# Substitutions in a minibinder against an archaeal PadR family regulator

The target was an archaeal transcriptional regulator of the PadR family.

Target sequence: MTNEKNRFCKSPDCCNMKGMLQFLIMFILSKEPMNGSQIADEIGRRRGDKPTPGTIYPALKELSKKHIINSTEEGKQKIYSLTDLGKEGLVECKAWFKQVFGDILQ

Starting binder: GLSKEEIANELFDFMEYLIDKVEKGKMSPSEASSEFINKADSFGYKYSESEIERAAKHNSKKEDAAEFEMLYLADDAIEELKKQ

All structures and binding effects described here were computed, and none was measured.

## D75S

D75S probably left the binder holding the target about as tightly as the starting design, which remained the template (the best design so far). In the binder's fourth helix, Asp75 had hydrogen-bonded to target Thr52 and the backbone of Gly54. The shorter serine only grazed Pro53 and Gly54, so those bonds appeared dispensable, or were offset by small gains elsewhere.

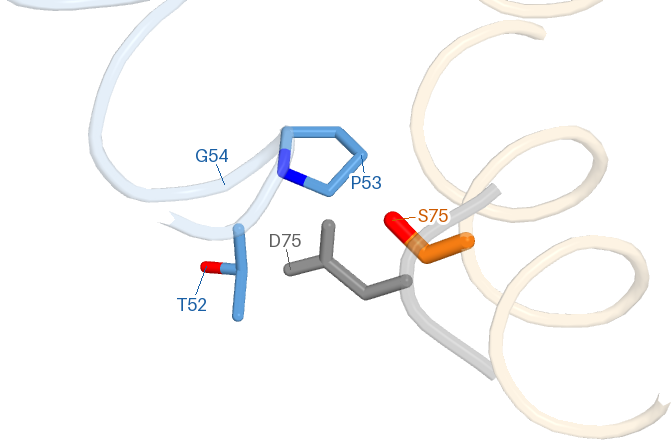
D75S beside target Thr52, Pro53 and Gly54, with the old side chain in gray, the new one in orange and target residues in blue. Each close-up shows one of several predicted models, with close polar atoms joined by dashes; some don't hold up in repeat predictions, and the text doesn't count them.

## E35K

For the binder carrying E35K, predicted association was on par with the template, which stayed unchanged. Position 35, in the binder's second helix, made no lasting target contact as either glutamate or lysine. That presumably explains why reversing its charge mattered so little.

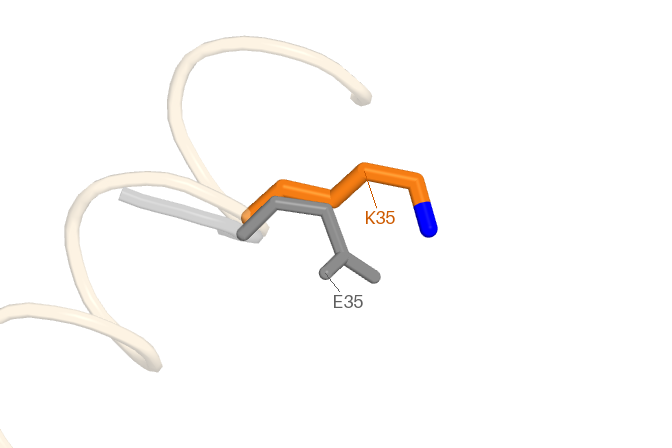
E35K, with no target residue near enough to be drawn.

## E16D

Against the template, the E16D mutant was predicted to bind tighter, and it took over as template. Glu16, in the binder's first helix, had rested against target Tyr57 and hydrogen-bonded to Tyr80. Aspartate kept both interactions, added packing against Lys78 and Tyr80, and formed a salt bridge with Lys78. The shorter side chain may simply have fitted this spot better. Nearby, binder Asp13 gained hydrogen bonds to target Asn35 and the Ser37 backbone.

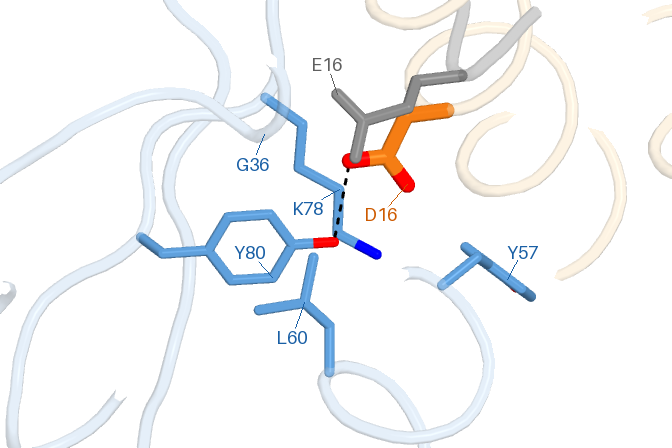
E16D with target Gly36, Tyr57, Leu60, Lys78 and Tyr80.

## F12Y+Y17D

With F12Y+Y17D in place, the target was predicted to be held far more weakly, so the pair was dropped. In the first helix, Phe12 had sat against target Gly36, Ser37, Pro53 and Ile56, and Tyr17 against Glu73 and Lys76. The mutant could not be placed reliably on the target. A hydroxyl may have crowded the first site, or an acid replacing a ring near Glu73 may have been repelled, but the two effects could not be separated.

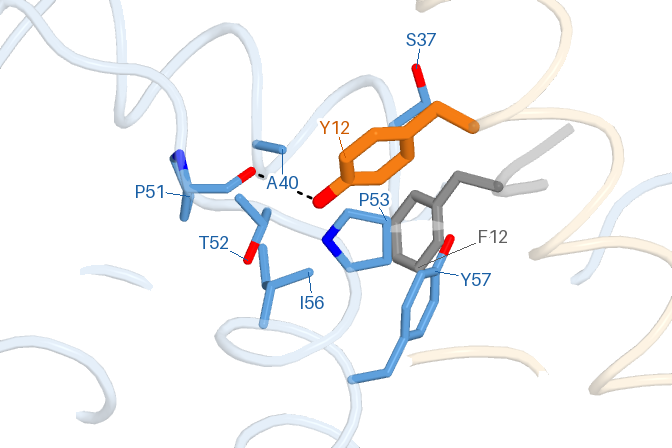
F12Y with target Ser37, Ala40, Pro51, Thr52, Pro53, Ile56 and Tyr57.

## D13W+E67Q

D13W+E67Q probably left the binder gripping much less tightly, and was not kept. Asp13 had hydrogen-bonded to target Asn35 and Ser37. Glu67, in the fourth helix, had hydrogen-bonded to Tyr57 and formed a salt bridge with Lys61. No trustworthy binding arrangement emerged, so there were no new contacts to read. Removing both carboxylates plausibly disturbed two separate polar sites.

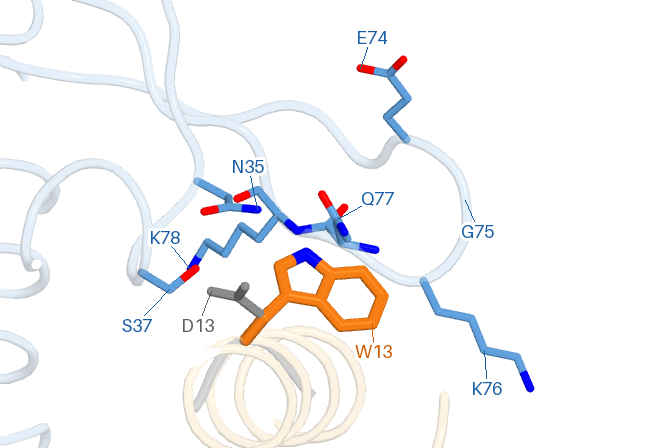
D13W, overlaid on the earlier design's pose, with target Asn35, Ser37 and Glu74 through Lys78.

## Y17W+L71V

For the binder carrying Y17W+L71V, computed association was favored over the template, and both substitutions were carried forward. Trp17 kept the tyrosine's packing against target Glu73 and Lys76, reached Gln77, and hydrogen-bonded to Glu73, as an indole NH can. In the fourth helix, Leu71 had covered Pro53, Gly54 and Tyr57, whereas valine touched only Tyr57. Binder Met15 and Ala74 meanwhile regained contact with Pro53. The larger ring, the smaller aliphatic group or both could have been responsible.

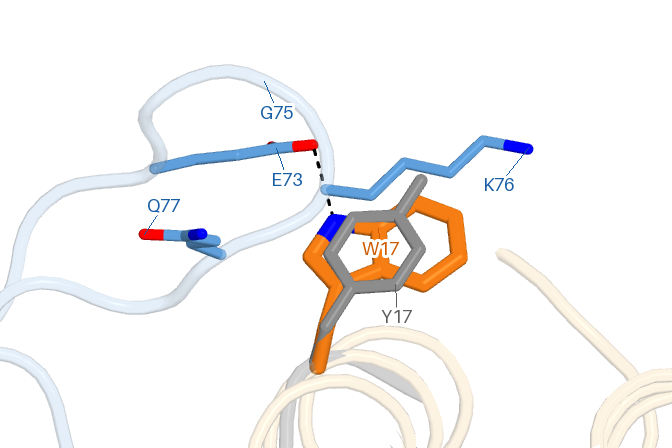
Y17W with target Glu73, Gly75, Lys76 and Gln77.

## V71G

Set against the template, the V71G mutant was predicted to bind far more weakly, and valine stayed. Glycine lost the contact with target Tyr57 and made no stable replacement. It probably left a gap beside the ring, and its flexible backbone may also have loosened the helix.

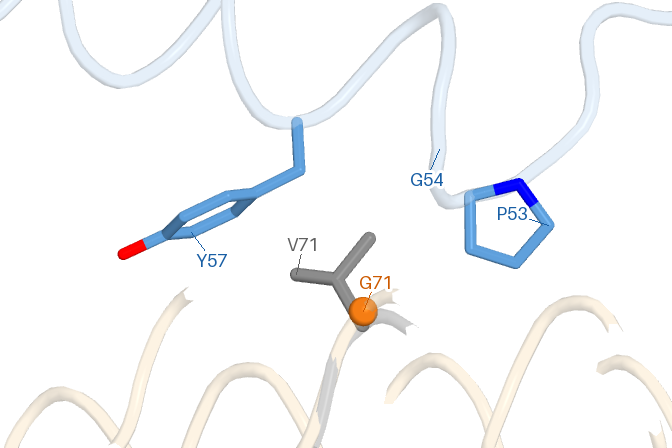
V71G with target Pro53, Gly54 and Tyr57.

## D16Q

Had D16Q been adopted, the target would be expected to be held about equally tightly, so the template kept Asp16. Glutamine retained the hydrogen bond to target Tyr80 and leaned on Tyr57 instead of Lys78 and Tyr80. This suggested that position 16 needed no negative charge, and that short length was not the only way to fit there.

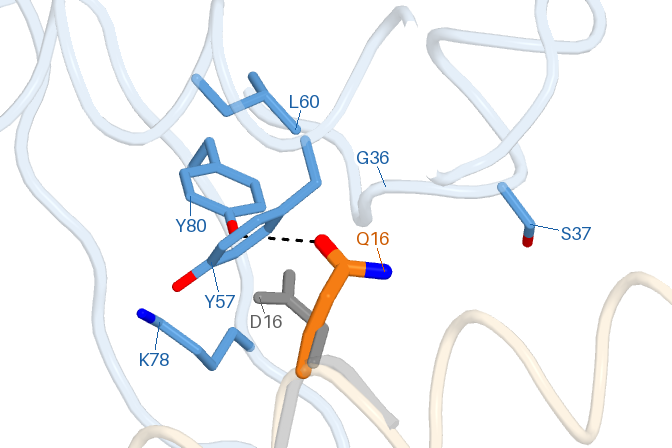
D16Q with target Gly36, Ser37, Tyr57, Leu60, Lys78 and Tyr80.

## M15F+V71I

M15F+V71I probably made the binder hold less tightly, and neither substitution was retained. Phe15, in the first helix, lay against target Pro53 and Tyr57 just as methionine had, and Ile71 met Tyr57 just as valine had. The contacts did not explain the loss, although adding bulk on both helices around the same tyrosine may have strained the fit.

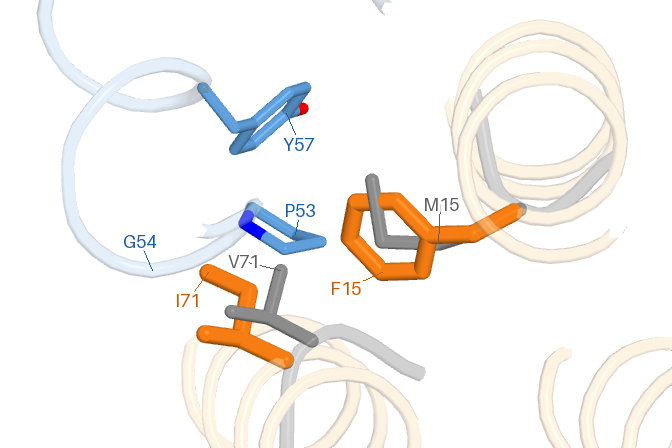
M15F+V71I with target Pro53, Gly54 and Tyr57.

## D16E+W17Y

For the binder carrying D16E+W17Y, predicted association was disfavored, and the template stood. Both positions had returned to their starting residues. Glu16 still hydrogen-bonded to target Tyr80 but no longer lay against Lys78. Tyr17 touched only Lys76, giving up Gln77 and the hydrogen bond to Glu73. Binder Asp13 also lost its bonds to Asn35 and the Ser37 backbone. This supported Asp16 and Trp17 as a pair, without showing how much each contributed.

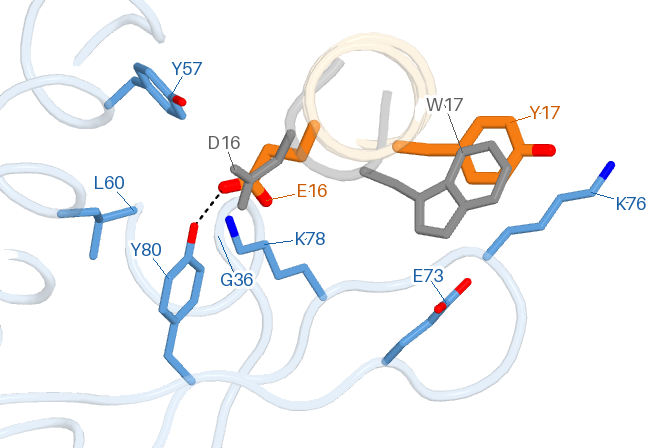
D16E+W17Y with target Gly36, Tyr57, Leu60, Glu73, Lys76, Lys78 and Tyr80.

## V71M

Compared with the template, the V71M mutant was modelled as the weaker binder and was set aside. Methionine reached beyond target Tyr57 to Gly54 and Pro58, so touching more of the target did not help. Since glycine had also fared badly, the site seemed to suit a compact hydrophobic side chain better than a long, flexible one or none at all.

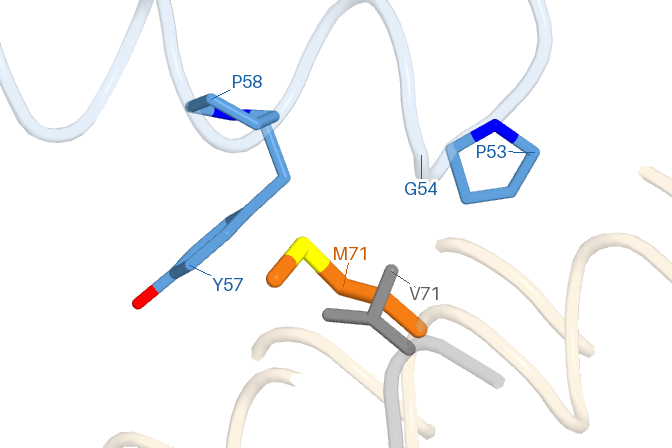
V71M with target Pro53, Gly54, Tyr57 and Pro58.

## K21Q

With K21Q adopted, the target was predicted to be held more tightly, and this mutant became the template. Lys21, late in the first helix, had only brushed target Glu73, whereas glutamine hydrogen-bonded to it. Binder Lys24 and Lys26 also formed salt bridges with Glu73. Trading away a positive charge beside an acid looks unpromising, but a well-placed amide may have let the whole group engage that carboxylate better.

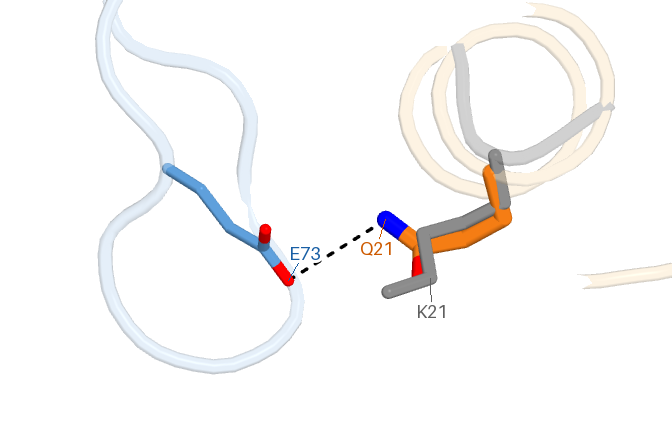
K21Q with target Glu73.

## F12W

F12W probably left the binder attached less tightly, so Phe12 stayed. Tryptophan kept the contacts with target Gly36, Ser37, Pro53 and Ile56 and added Ala40, Pro51 and Thr52. However, binder Met15 and Glu67 lost their packing against Tyr57, and Asp13 its packing against Ser37. The large ring may have propped the surfaces apart at its neighbors' expense.

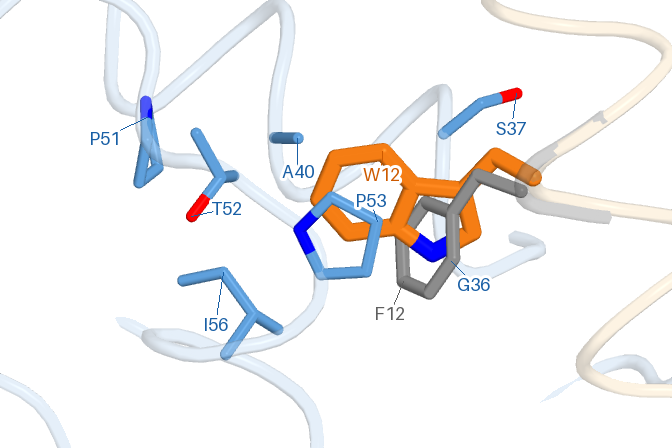
F12W with target Gly36, Ser37, Ala40, Pro51, Thr52, Pro53 and Ile56.

## D13W

For the binder carrying D13W alone, computed association was strongly disfavored, and the substitution was discarded. Tryptophan rested on target Gly36 and Ser37 but lost the aspartate's hydrogen bonds to Asn35 and to the Ser37 side chain and backbone. Binder Asn9 also lost its bond to target Asp41. Ser37 lies at the start of a helix, where exposed backbone NH groups generally welcome a carboxylate. This substitution could by itself have accounted for the earlier D13W+E67Q result.

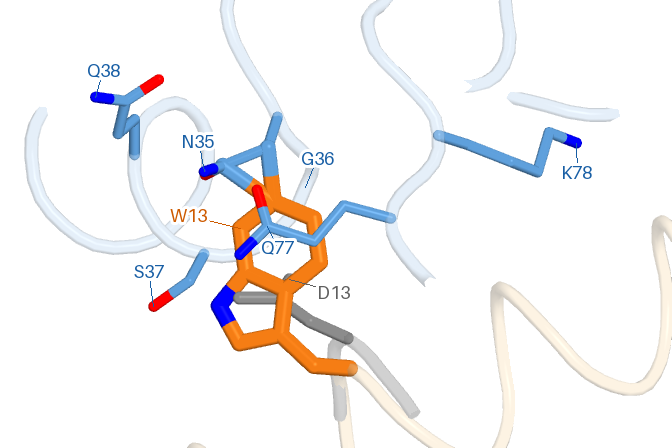
D13W with target Asn35, Gly36, Ser37, Gln38, Gln77 and Lys78.

## E23P+A74G

Next to the template, the E23P+A74G mutant was predicted to bind more weakly and was not carried forward. Proline removed the salt bridge from Glu23, in the first helix, to target Lys61. In the fourth helix, glycine barely reached Pro53, against which Ala74 had packed. Both new residues also tend to destabilize helices, so either could have caused the loss.

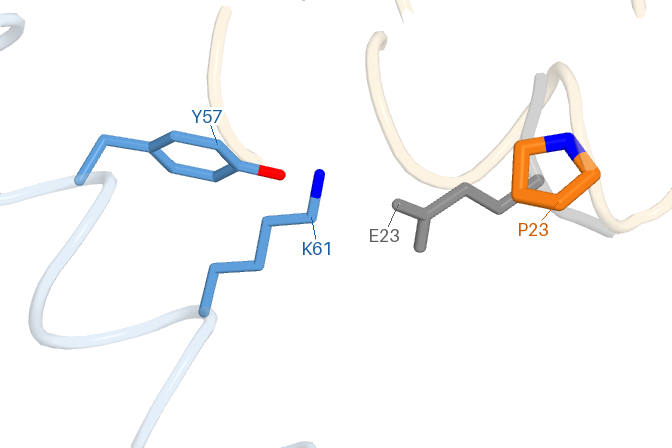
E23P with target Tyr57 and Lys61.

## E67K

Had E67K been adopted, the target would be expected to be held more weakly, so the template was unchanged. Glu67 had packed against target Tyr57 and Lys61, hydrogen-bonding to the first and forming a salt bridge with the second. Lysine lost all of this and put a positive charge beside Lys61, likely turning attraction into repulsion.

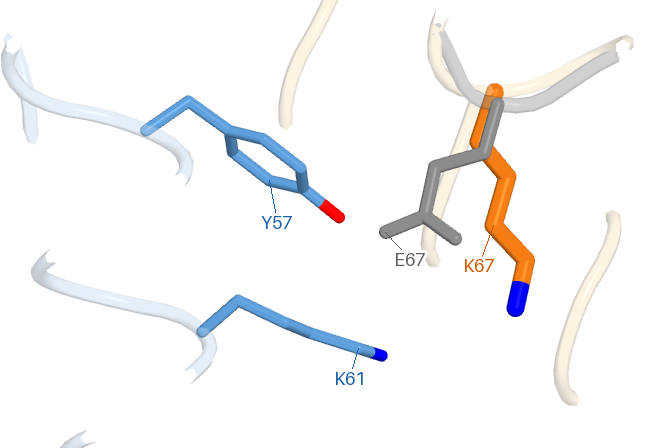
E67K with target Tyr57 and Lys61.

## F12L+E67D

F12L+E67D probably left the binder holding the target more tightly, and both substitutions were kept. Leu12 stayed against target Ser37 and Pro53 but gave up Gly36 and Ile56. Asp67 preserved the hydrogen bond to Tyr57 and the salt bridge with Lys61, though it no longer packed against that lysine. Binder Asp64 now did so, and Val71 reached Pro53. Smaller side chains may have let the helices settle better, but neither substitution was tested alone.

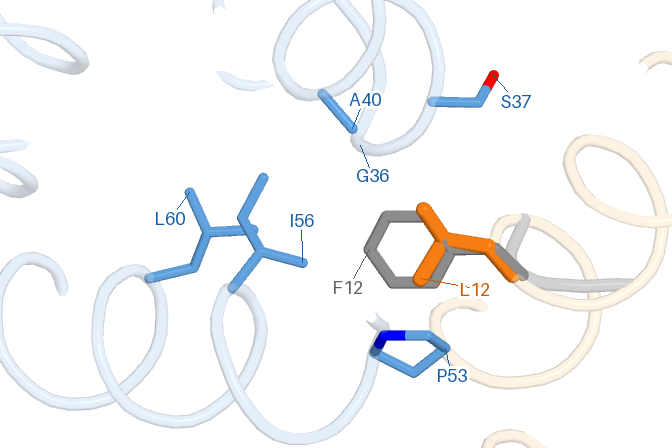
F12L with target Gly36, Ser37, Ala40, Pro53, Ile56 and Leu60.

## The resulting design and the target's preferences

The best design carried F12L+E16D+Y17W+K21Q+E67D+L71V. It was predicted to bind far better than the starting binder, with a confidently modelled interface.

Final binder: GLSKEEIANELLDFMDWLIDQVEKGKMSPSEASSEFINKADSFGYKYSESEIERAAKHNSKKEDAADFEMVYLADDAIEELKKQ

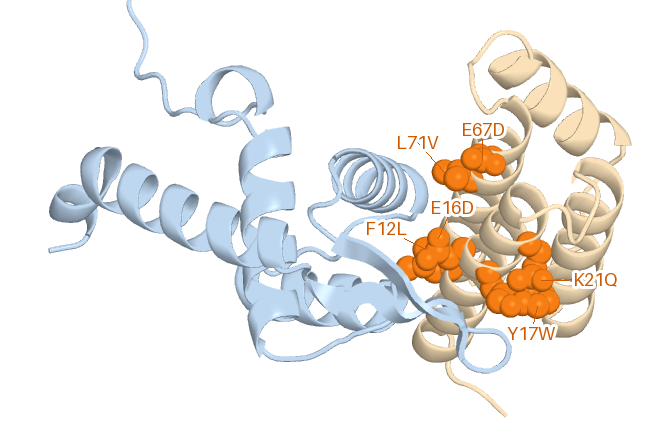
The whole final complex, with the target in pale blue, the binder in pale orange and side chains that differ from the start as orange spheres.

The predictions favored a binder whose first and fourth helices covered target Pro53 and Tyr57 with modestly sized hydrophobic side chains: Leu12, Met15, Ile19, Val71, Ala74 and Ile78, assisted by Phe68. Tryptophan at 12 and methionine at 71 touched more of the target yet fared worse, and glycine at 71 fared much worse.

Around that patch, they favored aspartate at binder position 13 for target Asn35 and Ser37, and aspartate or glutamine at 16 for Tyr80. Target Glu73 was best served by Trp17 and Gln21, backed by Lys24 and Lys26. Target Lys61 was met by acids at binder positions 23, 64 and 67, though only 67 was changed on its own. Positions 35 and 75 tolerated the substitutions tried.

The predictions argued against bulk at 13, positive charge at 67, oversized residues in the hydrophobic patch, and proline or glycine in the contacting helices.